A helical minibinder against a conserved Echinococcus protein

The surface that the binder covers on this target, an expressed conserved protein from Echinococcus, is a largely helical patch of leucine and phenylalanine side chains bordered by polar and charged residues. The binder, a miniprotein of 92 residues, lays its first two helices across it. All structures and binding outcomes described here come from computational prediction, and none has been measured.

Target sequence: MPLFIHWLVRFNKIDDFIRCWGDLEGHQSERALADLLMEQSRELLQEVFASSAGLPILPRVLKCLLTASSEDPQRVINTLQAISSSENFELVALFLSDEEKTLINRIFEVLENSTVTPINSCLRKQWNPA

Starting binder sequence: SARARERRMKRAFRHYKRRVQPSGGGGSVDEIEFFMALGQRFAEMIRAFIEELEEEEEEEEEEAEELKEILEELEEIREPLEERREALRRRQ

This is the structural model for those sequences.
């Protein structure tokens, strides 16, 4: 059972999280990876995505969060907020790829159809800069 | 449209240049590595877009040339960043 560590692990260090993510990628479902992401503290996610380690994994992170968006919308929202609160995120958002933009639009569509509460407009703007 | 994408890329590059400047505030190895990674991602995006534009009609060749100039500037930014990263690592 060593491959279901997402129930048990919150990481304190970027390198430990990235190593675990790399080890599990390709071996775990996208939903399992989404659950791992959504268990992490805001502070860890901010540090990951303010570092050079966040950009290479971002497309996969978005794919994973999409799978959780209908069943667990508030945790997905919280995770998106944690990531967009990272230092220099406004610059990251300006360099989002077309794949990432498509995934982000899809996530917000699902979230809006799945929540009773309106999505925060600040969050939408952070992920969709003009 | 190709012009809208080019305008967004030019705007993003202006923001990048302002934040990557070596004004001393961003002296950590971690910050330098972040900006190097961001620059690399941007270069990959520009190269893909240039390839797209060059497959289309002559009107878009000017846009591709402007983007090639940005790629050259990114490389000119990358070299000093790499030198600063190495210098800071020697001090550690």
């Amino acid at each position: 059972m060593p491959l279901f560590i997402h129930w048990l692990v919150r990481f304190n260090k970027i390198d430990d999280f990235i190593r675990c993510w790399g080890d599990l990628e390709g071996h775990q479902s996208e939903r399992a990876l989404a659950d791992l992401l959504m268990e992490q503290s805001r502070e860890l996610l901010q540090e990951v995505f303010a570092s050079s380690a966040g950009l290479p994994i971002l497309p996969r992170v978005l794919k994973c969060l999409l799978t959780a968006s209908s069943e667990d919308p508030q945790r997905v929202i919280n995770t998106l907020q944690a990531i967009s609160s990272s230092e220099n995120f406004e610059l990251v958002a300006l360099f989002l790829s077309d794949e990432e933009k498509t995934l982000i639009n899809r996530i917000f569509e699902v979230l809006e159809n799945s929540t009773v509460t309106p999505i925060n407009s600040c969050l939408r703007k952070q992920w969709n800069p003009a | 449209s190709a012009r809208a994408r080019e305008r967004r890329m030019k705007r993003a590059f202006r923001h990048y240049k302002r934040r990557v400047q070596p004004s001393g505030g961003g002296g950590s190895v971690d910050e330098i590595e972040f900006f190097m990674a961001l620059g690399q991602r941007f270069a990959e995006m520009i190269r893909a877009f240039i390839e797209e534009l060059e497959e289309e009609e002559e009107e878009e060749e000017e846009e591709a040339e402007e983007l090639k100039e940005i790629l050259e500037e990114l490389e000119e930014i990358r070299e000093p960043l790499e030198e600063r990263r190495e210098a800071l690592r020697r001090r550690q």

Each design is made from, and compared with, the best one so far, called the baseline. Substitutions are always in the binder.

With F to L at position 34, R to W at position 41 and F to N at position 42 in place, the binder is predicted to underperform the baseline. In the baseline, F34 rests against the target's A50, S51, N88 and V92, R41 forms a salt bridge with target E100, and F42 lies on target F95. The new design cannot be placed reliably on the target, so the loss cannot be traced to any one substitution.

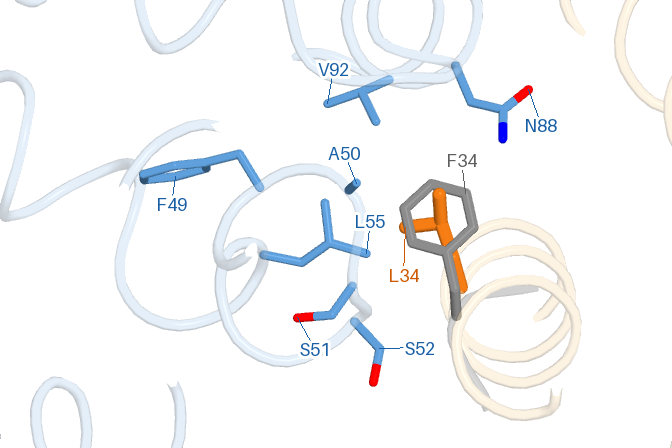
F to L at position 34 is shown near target A50, S51, N88 and V92, with the old side chain gray, the new one orange and target residues blue. Here and below, any dashes link polar atoms that lie close in one sampled model; some don't hold up in repeat predictions, and the text doesn't count them.

Versus the baseline, Y to T at position 16 with A to K at position 37 is predicted to bind worse. The binder's Y16 covers target L91 and F95, which the short threonine only grazes. K37 adds a hydrogen bond to the backbone of target S52 and reaches P56, but these gains at the rim apparently do not repay the thinner hydrophobic cover.

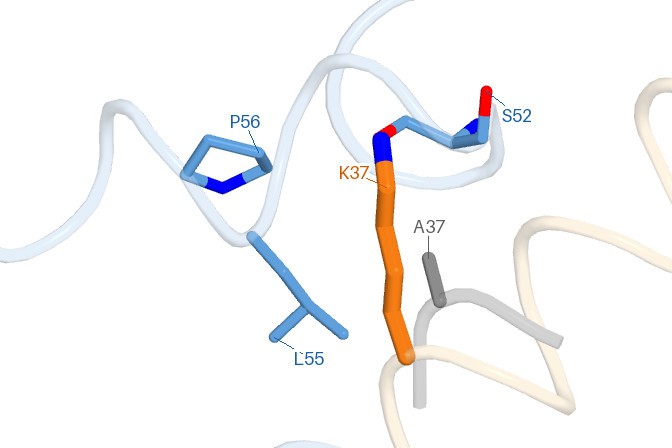
A to K at position 37 is shown with target S52, L55 and P56.

Consider R to N at position 19 with R to H at position 41, a pair expected to worsen binding. The binder's N19 still touches target L91 but gives up the hydrogen bond to N88 and the salt bridge to E90. H41 keeps a hydrogen bond to the target's F95 backbone while losing L55 and E100. Both replacements probably lack the reach and charge that these acidic partners call for.

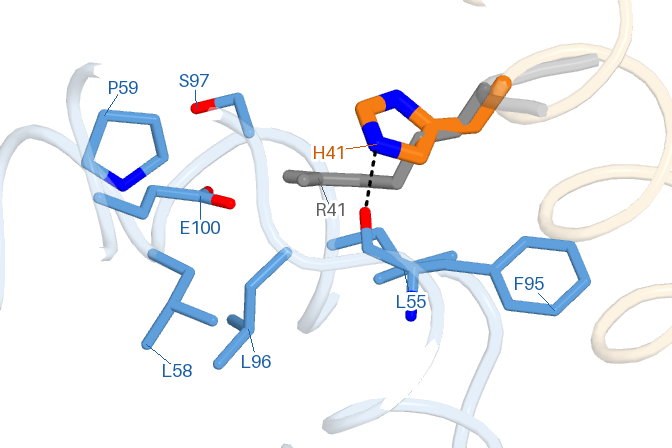
R to H at position 41 is shown with target L55, F95 and E100.

With R to Q at position 8, M to N at position 45 and P to S at position 80, the binder far outperforms the baseline in the prediction. Glutamine removes a positive charge that sat close to target K101. Where methionine simply leaned on target F95, N45 hydrogen-bonds to that residue's backbone and touches S97. Position 80 makes no lasting contact, while binder F34 now also reaches target L55. Less repulsion and a new polar anchor are plausible causes, though their shares cannot be separated. This design becomes the baseline.

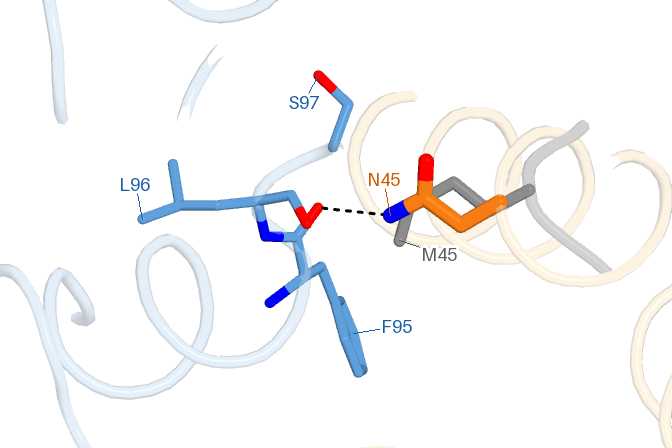
M to N at position 45 is shown with target F95, L96 and S97.

Versus this baseline, E to Q at position 33 with E to P at position 52 is computed to bind far worse. Residue 33 only brushes target S52, before and after. Proline removes a binder charge near target D98, which ought to help, so the contacts do not explain the result. Position 52 lies within the second helix, however, and proline, lacking a backbone amide hydrogen, may distort it.

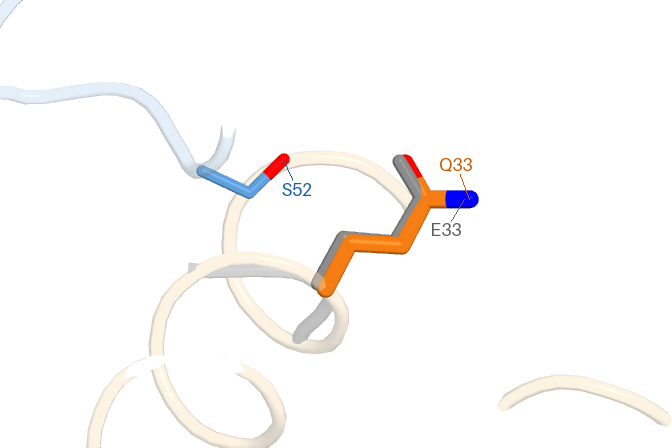
E to Q at position 33 is shown with target S52.

Consider R to T at position 5, A to I at position 12 and F to V at position 34, which together are predicted to weaken binding greatly. No dependable bound arrangement emerges. Threonine cannot reproduce the salt bridge from R5 to target D98, isoleucine adds bulk where alanine fits against target L94 and F95, and valine is much smaller than phenylalanine. All three are also branched near the backbone, which helices tend to disfavor.

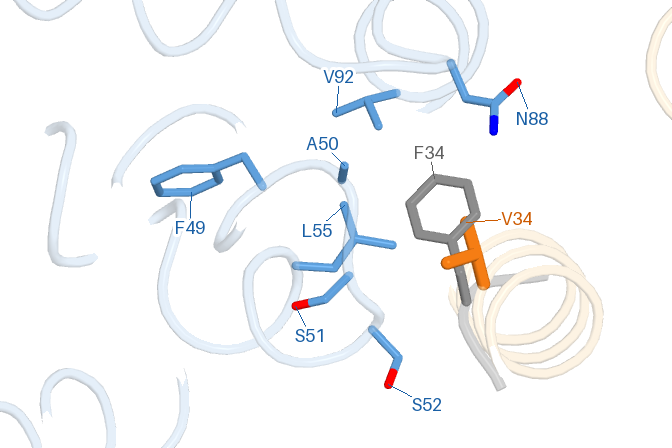
F to V at position 34 is shown with target A50, S51, L55, N88 and V92.

With Y to H at position 16 and L to V at position 38, the modelled binder falls far short of the baseline. Histidine keeps the contact with target F95. The binder's L38 spans target L55, L91, V92 and F95, whereas valine no longer reaches L91 or V92, and binder F34 slips off L55. R19 regains its salt bridge to target E90, yet this seems too little to offset a less well filled core.

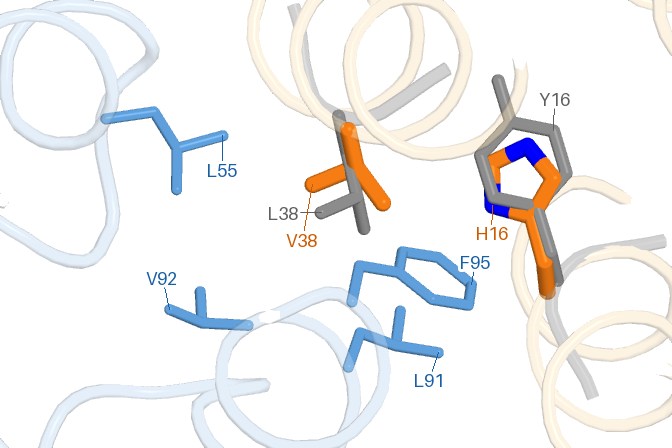
L to V at position 38 and Y to H at position 16 are shown with target L55, L91, V92 and F95.

Versus the baseline, R to L at position 5 with R to A at position 41 has far weaker predicted binding. The salt bridges to target D98 and E100 both disappear. The binder's R41 also hydrogen-bonds to the target's L55 backbone and lays its chain on F95, and alanine replaces none of this. The acidic side of the patch appears to need positive partners.

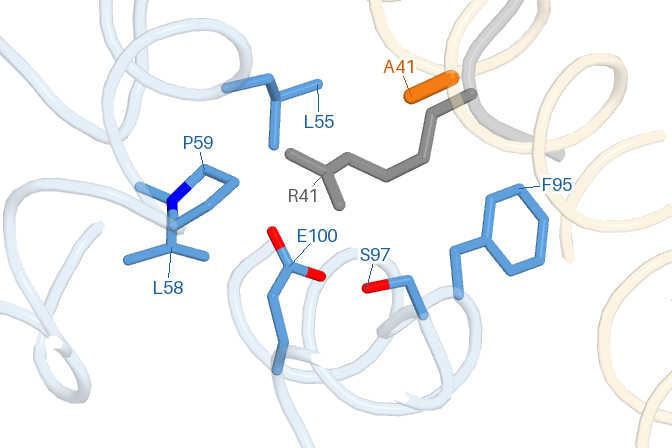
R to A at position 41 is shown with target L55, F95 and E100.

Consider R to T at position 19 with L to T at position 38, which is expected to make binding much worse. The binder's T19 stays on target L91 but loses the hydrogen bond to N88. Like valine, T38 fails to reach target L91 and V92, and binder F34 again leaves L55. Threonine also brings a hydroxyl into hydrophobic surroundings, a likely further cost.

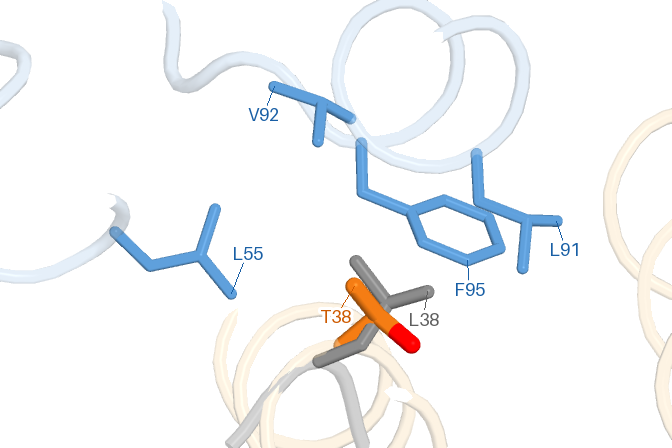
L to T at position 38 is shown with target L55, L91, V92 and F95.

With R to K at position 5 and V to I at position 29, the binder is predicted to outperform the baseline. Lysine preserves the salt bridge to target D98, and neither residue at position 29 has a lasting contact with the target. The contacts leave the gain unexplained, but they show that either basic residue can pair with D98. Both substitutions pass into the new baseline.

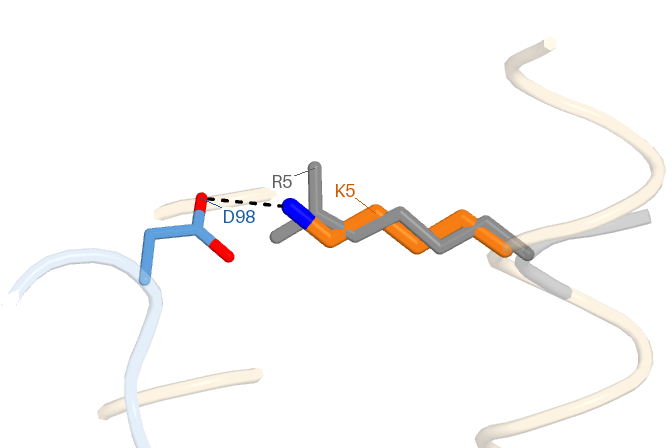
R to K at position 5 is shown with target D98.

Versus that baseline, K to L at position 5 with F to Y at position 42 is computed to bind worse. Leucine cannot pair with target D98 and loses touch with the target. Tyrosine stays on target F95, although neighboring binder R41 no longer rests there. The missing salt bridge is the most visible cause, but the added hydroxyl may contribute.

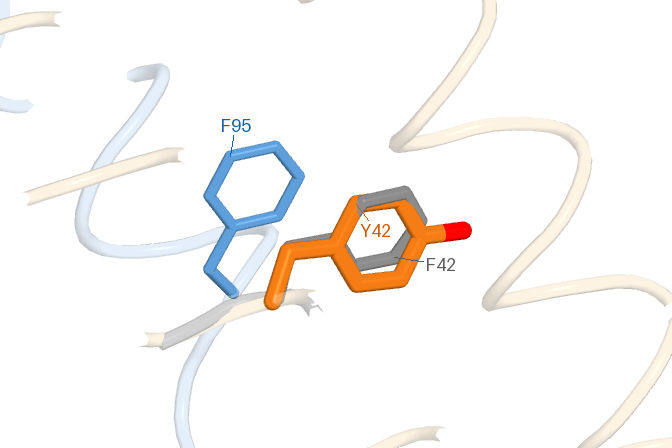
F to Y at position 42 is shown with target F95.

Consider Q to M at position 8, Y to M at position 16 and F to Y at position 34, a set predicted to worsen binding sharply. The binder's M8 only skims the target, and M16 keeps the contact with target F95. Y34 retains most of phenylalanine's partners but loses target V92. Its hydroxyl may fit poorly in this recess, though the visible change is small for so large a drop.

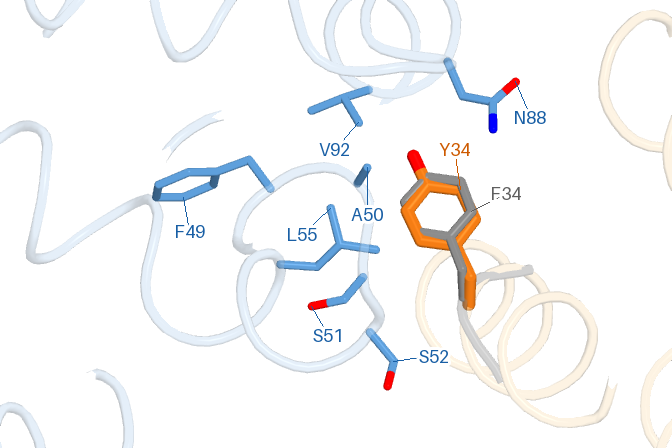
F to Y at position 34 is shown with target A50, S51, L55, N88 and V92.

With F to L at position 34 and L to R at position 38, the binder is expected to underperform the baseline by a wide margin. Its position on the target becomes uncertain. The original side chains jointly cover target L55 and V92, so shrinking one and putting a charge on the other probably disrupts the hydrophobic core.

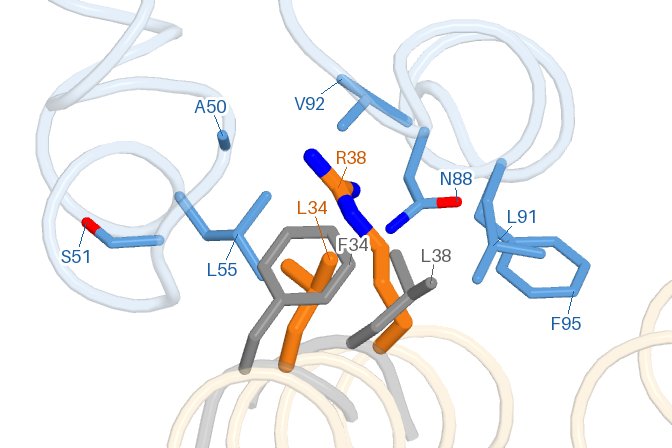
F to L at position 34 and L to R at position 38 are shown with target L55, L91, V92 and F95.

Versus the baseline, F to M at position 35 with L to F at position 38 binds far worse in the prediction. The binder's M35 sits more firmly on target L91, but F38 misses V92. Binder Y16 and R41 also come away from target F95, and N45 loses its hydrogen bond there. The larger ring may prop the surfaces apart, suggesting that shape matters here as well as hydrophobicity.

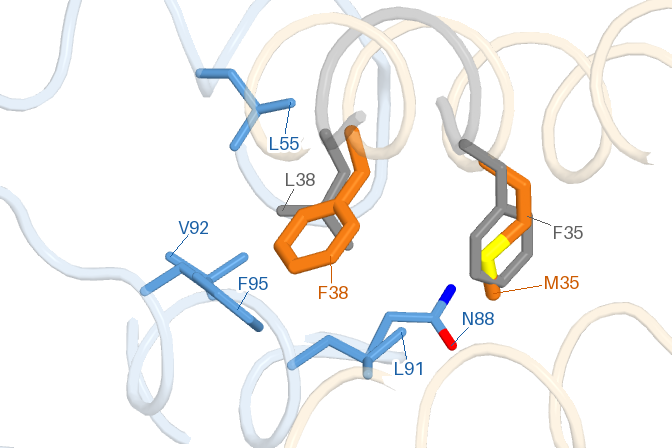
L to F at position 38 and F to M at position 35 are shown with target L55, L91, V92 and F95.

Consider R to K at position 19 with E to S at position 61, which is predicted to improve binding. The binder's K19 trades the hydrogen bond to target N88 for a salt bridge to E90, while its carbon chain still lies on L91. Position 61 is in a loop with no lasting target contact. The charge pair may help, although an indirect effect of the serine cannot be excluded. This design becomes the baseline.

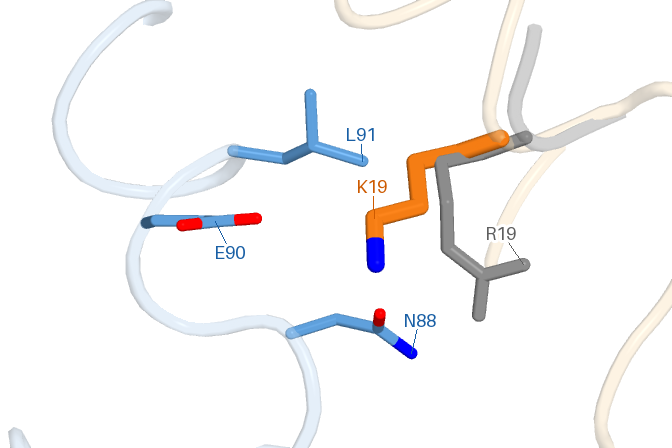
R to K at position 19 is shown with target N88, E90 and L91.

With Y to L at position 16 and F to L at position 34, the binder is predicted to fall below the baseline. Its L16 touches both target L91 and F95, but L34 keeps only S51 and L55, losing A50, N88 and V92. Other contacts shift, and binder Q8 loses a hydrogen bond it makes in the baseline to the target's L94 backbone. Leucine seems too small to stand in for the ring at position 34.

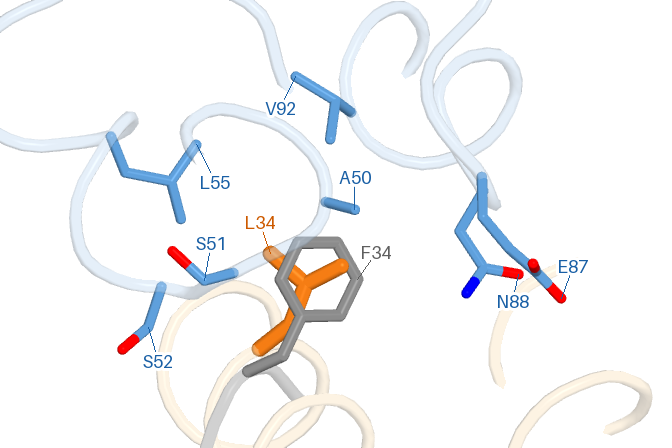
F to L at position 34 is shown with target A50, S51, L55, N88 and V92.

The best design overall is therefore the one that introduces K19 and S61, also carrying K5, Q8, I29, N45 and S80. Its modelled interface is confident, and its predicted binding is far better than that of the starting binder.

Final binder sequence: SARAKERQMKRAFRHYKRKVQPSGGGGSIDEIEFFMALGQRFAENIRAFIEELEEEEEEESEEAEELKEILEELEEIRESLEERREALRRRQ

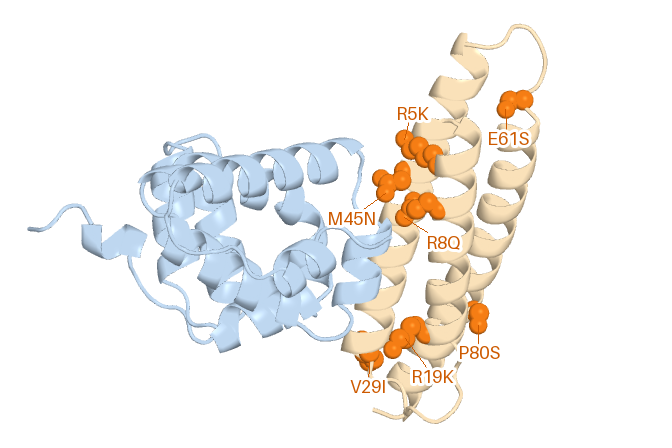
The whole final complex is shown with the target pale blue, the binder pale orange and side chains that differ from the start as orange spheres.

Because substitutions always come in groups, the preferences at single positions are inferences. The predictions favor a closely fitted hydrophobic core over target L55, L91, V92, L94 and F95. Phenylalanine at binder position 34 and leucine at position 38 carry it, supported by A12, H15 and the aromatic rings of Y16 and F42.

Around that core, the predictions favor long, positive side chains facing the target's acids: lysine at position 5 for D98, lysine at position 19 for E90 and arginine at position 41 for E100. Neutral amides at positions 8 and 45 can hydrogen-bond to the target's backbone at L94 and F95. They argue against smaller, bulkier or more polar residues at positions 34 and 38, against removing the basic side chains that face the acids, and more tentatively against a positive charge beside target K101 or a proline within the binder's second helix.